Nanobody variants against the major cold shock protein: sequence changes and predicted interface contacts

The target is the major cold shock protein, whose family binds single-stranded nucleic acids. The binder is a single-domain antibody (nanobody) of 121 residues, numbered sequentially along the chain rather than by an antibody scheme.

Target sequence: MVQGTVKWFNAEKGFGFIAQENGPDVFAHFSEIQSNSFKSLEEGQKVTFEVEQGQRGLQATNITKIG
Starting binder sequence: QVQLVESGGGLVQAGGSLRLSCAASGFTISNSRSYWYRQAPGKEREWVAAIEGSDDSTRYADSVKGRFTISRDNAKNTVYLQMNSLKPEDTAVYYCNVASITADRDVSFYWGQGTQVTVSA

All structures and binding outcomes here are computed; none is measured.

The site combines an aromatic patch on the target's strands (W8, F15, F17, F27) with charged K7, K13 and D25, the G23-P24 turn and the 53-58 segment. In the starting design, CDR1 residue R33 pairs with target D25 but sits near like-charged K7, and Y35 contacts P24 and D25. CDR2 residue E52 lies close to like-charged D25, while R59 reaches the backbone of Q20 and G23. CDR3 covers the aromatic patch with I101, V107 and F109, and D106 pairs with K13. Framework residues Y37, R45, W47 and W111 meet the G23-P24 turn and the 53-58 segment. Each trial is compared with the parent, the best design so far.

Trial 1. Variant Y35I/I101Y/D106Y: predicted affinity loss. In the parent, Y35 (CDR1) lies against target P24 and hydrogen-bonds to the backbone of D25; in CDR3, I101 covers W8 and F17, and D106 forms a salt bridge with K13. The variant's pose is too uncertain to read new contacts. A likely factor is lost polar pairing: isoleucine's side chain cannot hydrogen-bond, and tyrosine brings no negative charge to K13. The parent stays.

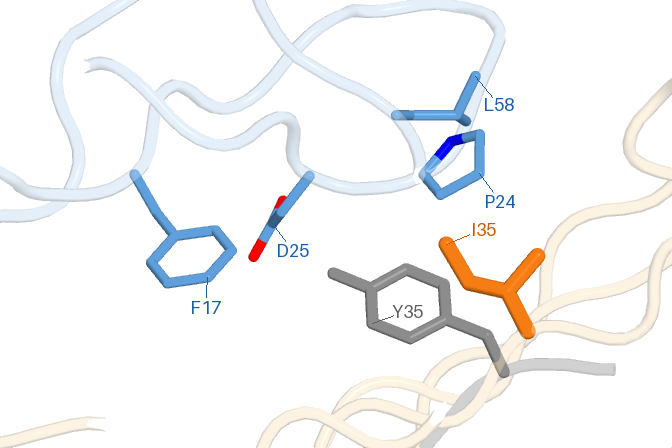
Close-up of Y35I, with the old side chain in gray, the new one in orange and target residues F17, P24, D25 and L58 in blue. These views use one predicted model apiece and draw its polar contacts as dashes; the description keeps to bonds found in a majority of the models.

Trial 2. The takeaway for R33Y/V107I: binding is predicted to improve. In CDR1, R33 gives up its salt bridge with target D25 and its unfavorable closeness to K7; Y33 hydrogen-bonds to W8 and lies against F17 and D25. In CDR3, V107 touches only F15, whereas I107 also reaches F17 and F27. The gain plausibly reflects better nonpolar and aromatic cover of the patch, though the two changes are not separated. Both carry forward.

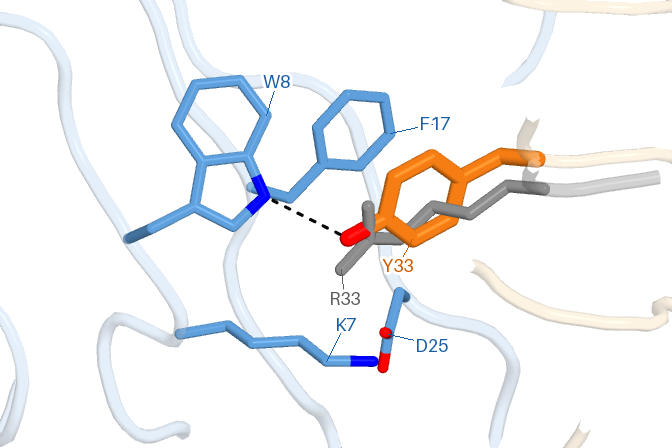
Close-up of R33Y, with target residues K7, W8, F17 and D25.

Trial 3. Binding verdict for E52H/R59Y/I101Y in the binder: predicted steady. In CDR2, H52 keeps E52's contacts with target P24 and D25 without the like charge. Y59 still lies against G23 and P24 but loses R59's hydrogen bonds to the backbone of Q20, E21 and G23. In CDR3, Y101 contacts W8 as I101 does. Relief of like charge may offset the lost hydrogen bonds. The parent stays.

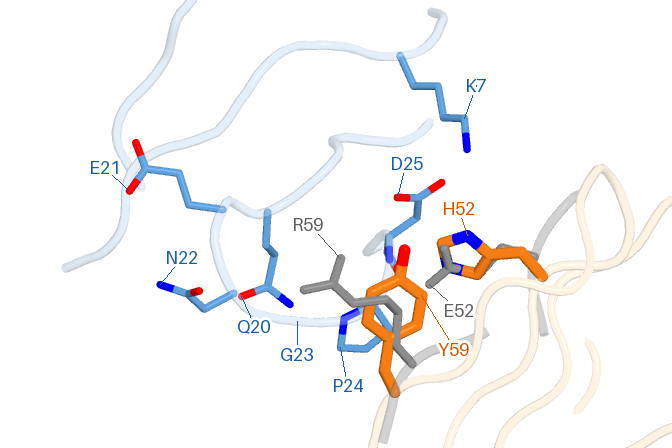
Close-up of E52H and R59Y, with target residues K7, Q20, E21, N22, G23, P24 and D25.

Trial 4. Change: Y33L/E52R/I107L. Verdict: predicted destabilizing for binding. L33 keeps contact with target F17 and D25 but loses the hydrogen bond to W8. R52 gains a salt bridge with D25, yet it leaves P24 and crowds like-charged K7. L107 still covers F15, F17 and F27, and adds W8. The lost hydrogen bond at position 33 may contribute, but the three changes are not separated. The parent stays.

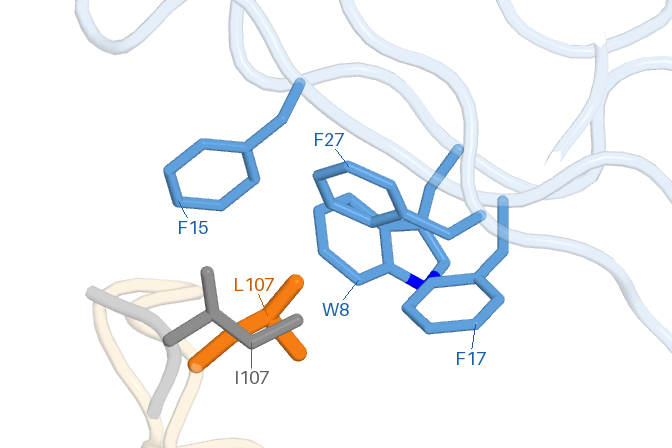
Close-up of I107L, with target residues W8, F15, F17 and F27.

Trial 5. Variant Y33L/A50V/E52Y: large predicted affinity loss. In the parent, Y33 bonds to target W8 and lies against F17 and D25; A50 (CDR2) only just meets P24; and E52 contacts P24 and D25. No reliable pose shows what replaces these contacts. Leucine's lack of a hydrogen-bonding group may again matter, but valine and tyrosine change CDR2 at the same time. The parent stays.

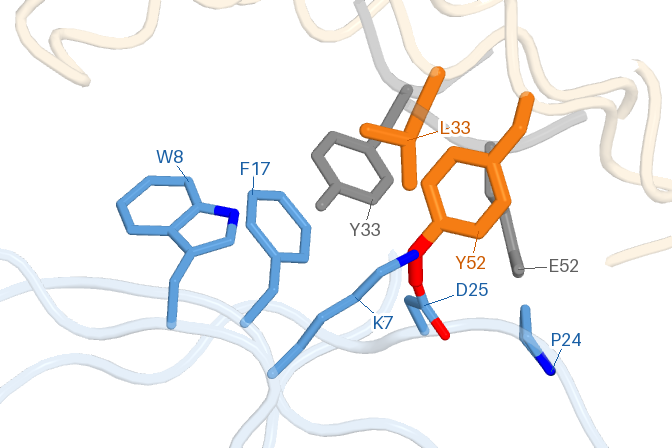
Close-up of E52Y and Y33L, with target residues K7, W8, F17, P24 and D25.

Trial 6. The takeaway for Y33W/A50P/F109L: binding is predicted to deteriorate sharply. Tryptophan keeps an aromatic ring at position 33 but is larger than tyrosine, proline stiffens position 50 beside target P24, and leucine removes the ring with which F109 (CDR3) meets F27 and R56. The variant's placement is uncertain, so its contacts cannot assign the loss to any one change. The parent stays.

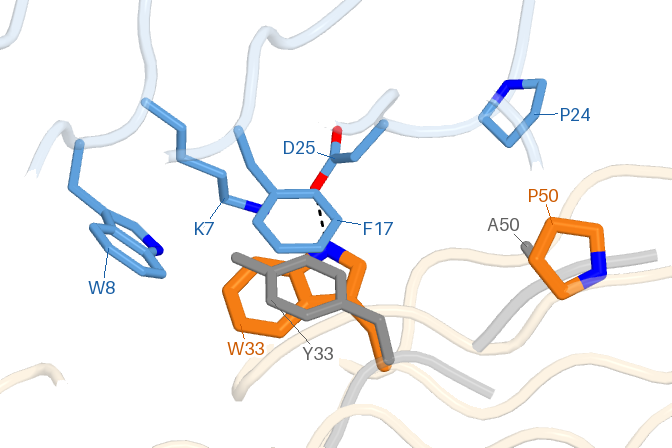
Close-up of Y33W and A50P, with target residues K7, W8, F17, P24 and D25.

Trial 7. Binding verdict for Y33I/N97S/D106P in the binder: predicted much worse. In the parent, Y33 supplies the bond to target W8 and the contact with F17 and D25. In CDR3, N97 lies at the edge of R56 and G57, and D106 at the edge of K13 and F15. The new contacts are unresolved. Isoleucine has neither tyrosine's ring nor its hydroxyl, a possible reason for the loss, though proline also removes the charge at position 106. The parent stays.

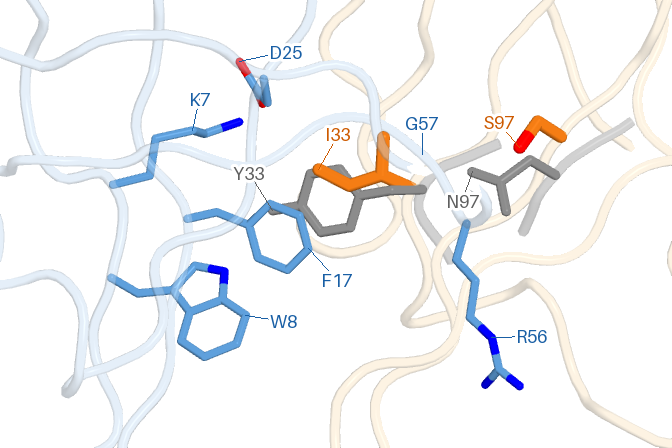
Close-up of Y33I and N97S, with target residues K7, W8, F17, D25, R56 and G57.

Trial 8. Change: E52Y/N97D/R105S. Verdict: predicted destabilizing for binding. Y52 keeps the hydrogen bond to the backbone of target D25 but loses contact with P24. D97 keeps only a marginal touch on G57. In CDR3, S105 meets K13 but loses the bond that R105's backbone makes to N10. Framework contacts from R45 to Q53 and from W47 to L58 also disappear, so the loss may reflect a broader thinning of the interface. The parent stays.

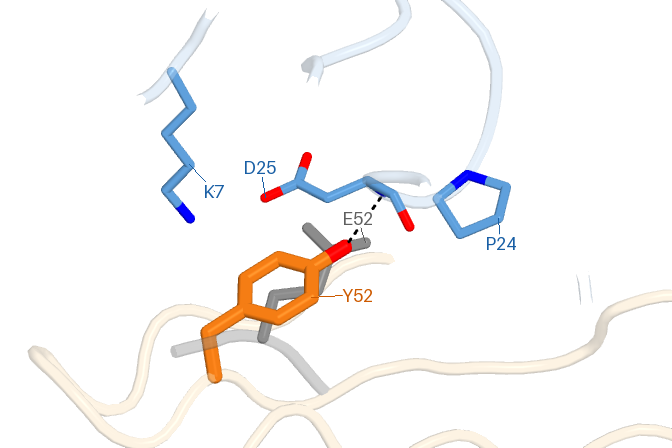
Close-up of E52Y, with target residues K7, P24 and D25.

Trial 9. Variant E52D/S54G/R105T: predicted affinity gain. D52 forms a salt bridge with target K7, though it remains near like-charged D25 and gives up E52's contact with P24. Position 54, also in CDR2, has no steady target contact before or after. T105 hydrogen-bonds to N10, where R105 used its backbone. R59 loses bonds to the backbone of Q20 and E21. The new charge pairing with K7 is a plausible contributor. All three changes carry forward.

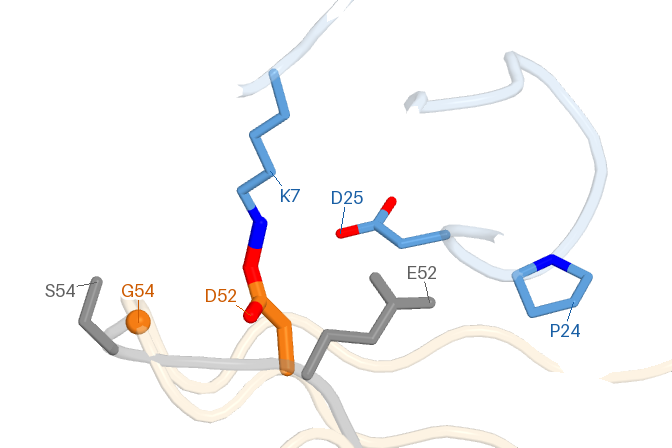
Close-up of E52D and S54G, with target residues K7, P24 and D25.

Trial 10. The takeaway for D52N/R59K/D104E: binding is predicted to hold steady. N52 loses the salt bridge with target K7 but lies against D25 without a like charge. K59 keeps contact with G23 and P24 and hydrogen-bonds to the backbone of Q20 and G23. In CDR3, D104 grazes K13, while E104 grazes N10. The bonds from K59 may compensate for the lost salt bridge. The parent stays.

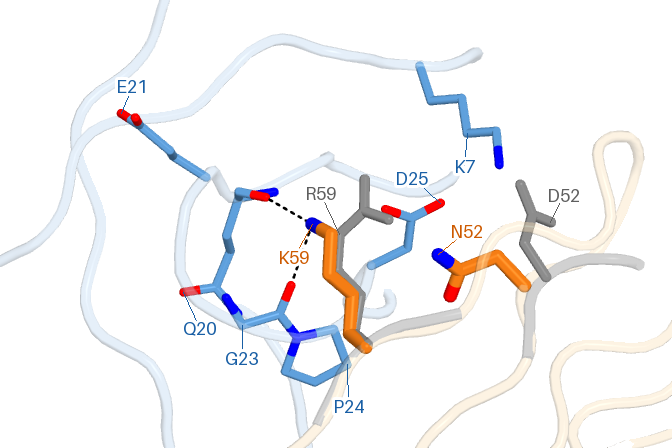
Close-up of R59K and D52N, with target residues K7, Q20, E21, G23, P24 and D25.

Trial 11. Binding verdict for D55G/R59K/A103V in the binder: predicted improved. In CDR2, D55 only skirts target K7, and G55 makes no steady contact. K59 bonds to the backbone of Q20 and stays against G23, but leaves P24. Position 103, in CDR3, touches nothing steadily in either form, while unchanged I101 regains F17. The bond from K59 may help, but the contacts cannot separate its effect from those of the other two changes. All three carry forward.

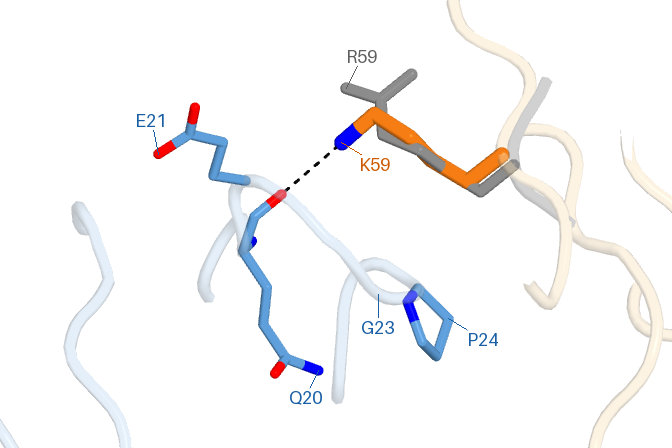
Close-up of R59K, with target residues Q20, E21, G23 and P24.

Trial 12. Change: G53P/D104N/S108E. Verdict: predicted neutral for binding. Positions 53 (CDR2) and 108 (CDR3) have no steady target contact before or after, and N104 stays at the edge of K13 as D104 does. Nearby, I101 loses F17, and T105 loses W8 and N10. Those lost contacts do not explain the steady result. The parent stays.

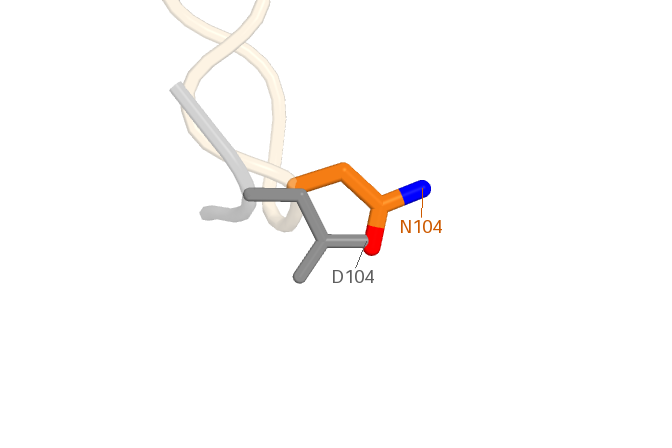
Close-up of D104N, where no target residue is close enough to be drawn.

Trial 13. Variant Y33Q/Y35F/I107W: large predicted affinity loss. The parent's Y33 bonds to target W8, Y35 bonds to the backbone of D25 and lies against P24, and I107 covers F15, F17 and F27. The variant has no dependable pose. Phenylalanine lacks the hydroxyl that Y35 uses, which may contribute, but glutamine also removes a ring and tryptophan adds bulk. The parent stays.

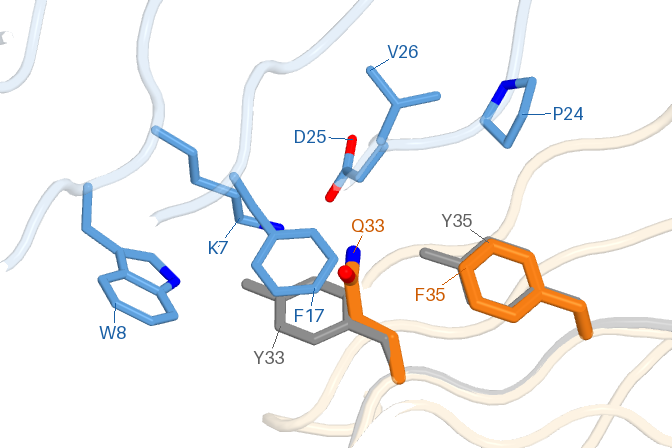
Close-up of Y33Q and Y35F, with the variant laid onto the earlier design's pose and target residues K7, W8, F17, P24, D25 and V26.

Trial 14. The takeaway for Y33R/T105R/I107V: binding is predicted to deteriorate sharply. All three positions return to their starting residues. R33 regains the salt bridge with target D25 but again sits near K7 and loses the bond to W8. R105 keeps W8 and bonds to N10 through its backbone, but loses K13 and F15. V107 gains W8 and loses F27. Several contacts appear elsewhere, so contact number alone does not explain the drop; like charge near K7 may contribute. The parent stays.

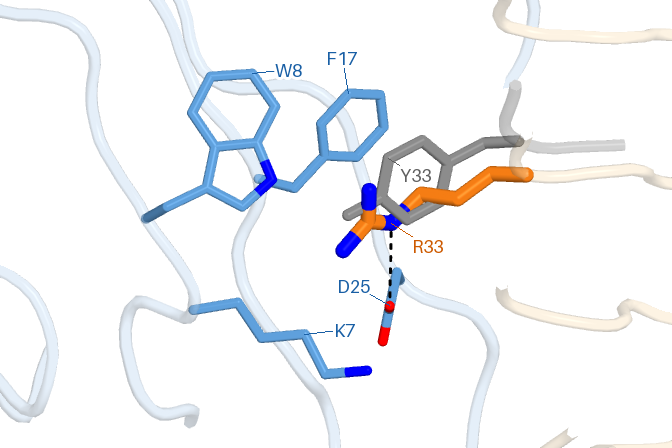
Close-up of Y33R, with target residues K7, W8, F17 and D25.

Trial 15. Binding verdict for I101L/D104Y in the binder: predicted worsened. L101 keeps target W8 but exchanges F17 for F15. Y104 remains at the edge of K13, like D104. Meanwhile, T105 loses contact with W8, N10 and F15. The altered shape of leucine may disturb the fit over the patch, though the larger tyrosine could also do so. The parent stays.

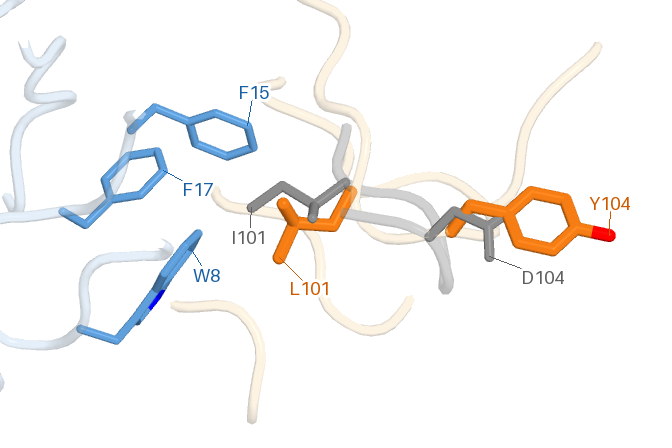
Close-up of I101L and D104Y, with target residues W8, F15 and F17.

Trial 16. Change: S57W/I101S/I107L. Verdict: predicted strongly destabilizing for binding. S57 (CDR2) has no steady target contact in the parent, I101 covers W8 and F17, and I107 covers F15, F17 and F27. The variant's contacts cannot be read with confidence. Serine is small and polar, so lost nonpolar cover at position 101 is a reasonable suspect, but the changes are not separated. The parent stays.

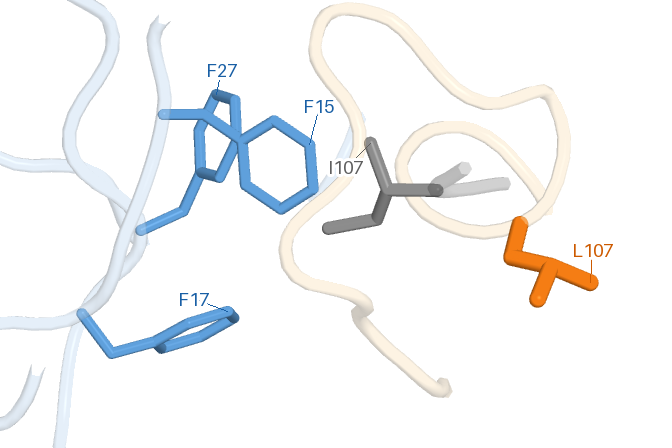
Close-up of I107L, with the variant laid onto the earlier design's pose and target residues F15, F17 and F27.

The best design overall is the one reached in trial 11. It differs from the start by R33Y/E52D/S54G/D55G/R59K/A103V/R105T/V107I, and its predicted improvement over the start is large, with moderate confidence in the modelled interface.

Final binder sequence: QVQLVESGGGLVQAGGSLRLSCAASGFTISNSYSYWYRQAPGKEREWVAAIDGGGDSTKYADSVKGRFTISRDNAKNTVYLQMNSLKPEDTAVYYCNVASITVDTDISFYWGQGTQVTVSA

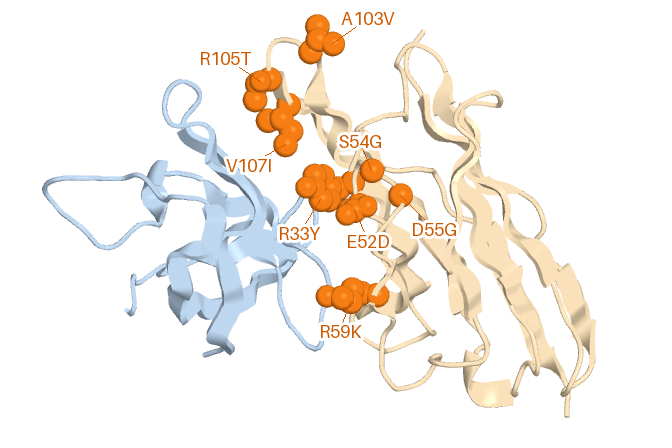
The whole final complex, with the target in pale blue, the binder in pale orange and the side chains that differ from the start as orange spheres.

What this target wants from a binder, as far as the predictions show, is nonpolar and aromatic cover of W8, F15, F17 and F27, framed by polar contacts. They favor tyrosine at position 33, which joins a ring to a hydrogen bond with W8; leucine, isoleucine, tryptophan, glutamine and arginine all appear in variants predicted to be worse, always alongside other changes. Tyrosine at 35 is likewise favored over isoleucine or phenylalanine. Isoleucine is favored at 107 over the valine, leucine or tryptophan tried, and at 101 over leucine or serine, although tyrosine at 101 is tolerated in one combination.

At the charged edge, the predictions favor a compact polar residue at position 52: aspartate can pair with K7, but asparagine and histidine hold steady in their combinations, so that salt bridge is not shown to be essential. Lysine at 59 can reach the target backbone, and tyrosine there is tolerated. Threonine at 105 is favored beside N10 over arginine or serine, and aspartate at 106 offers K13 an opposite charge. The predictions advise against arginine near K7 at positions 33 and 52, against replacing alanine at 50 with valine or proline, and against giving up the ring at 109. Because every trial combines changes, each of these preferences remains provisional until tested singly.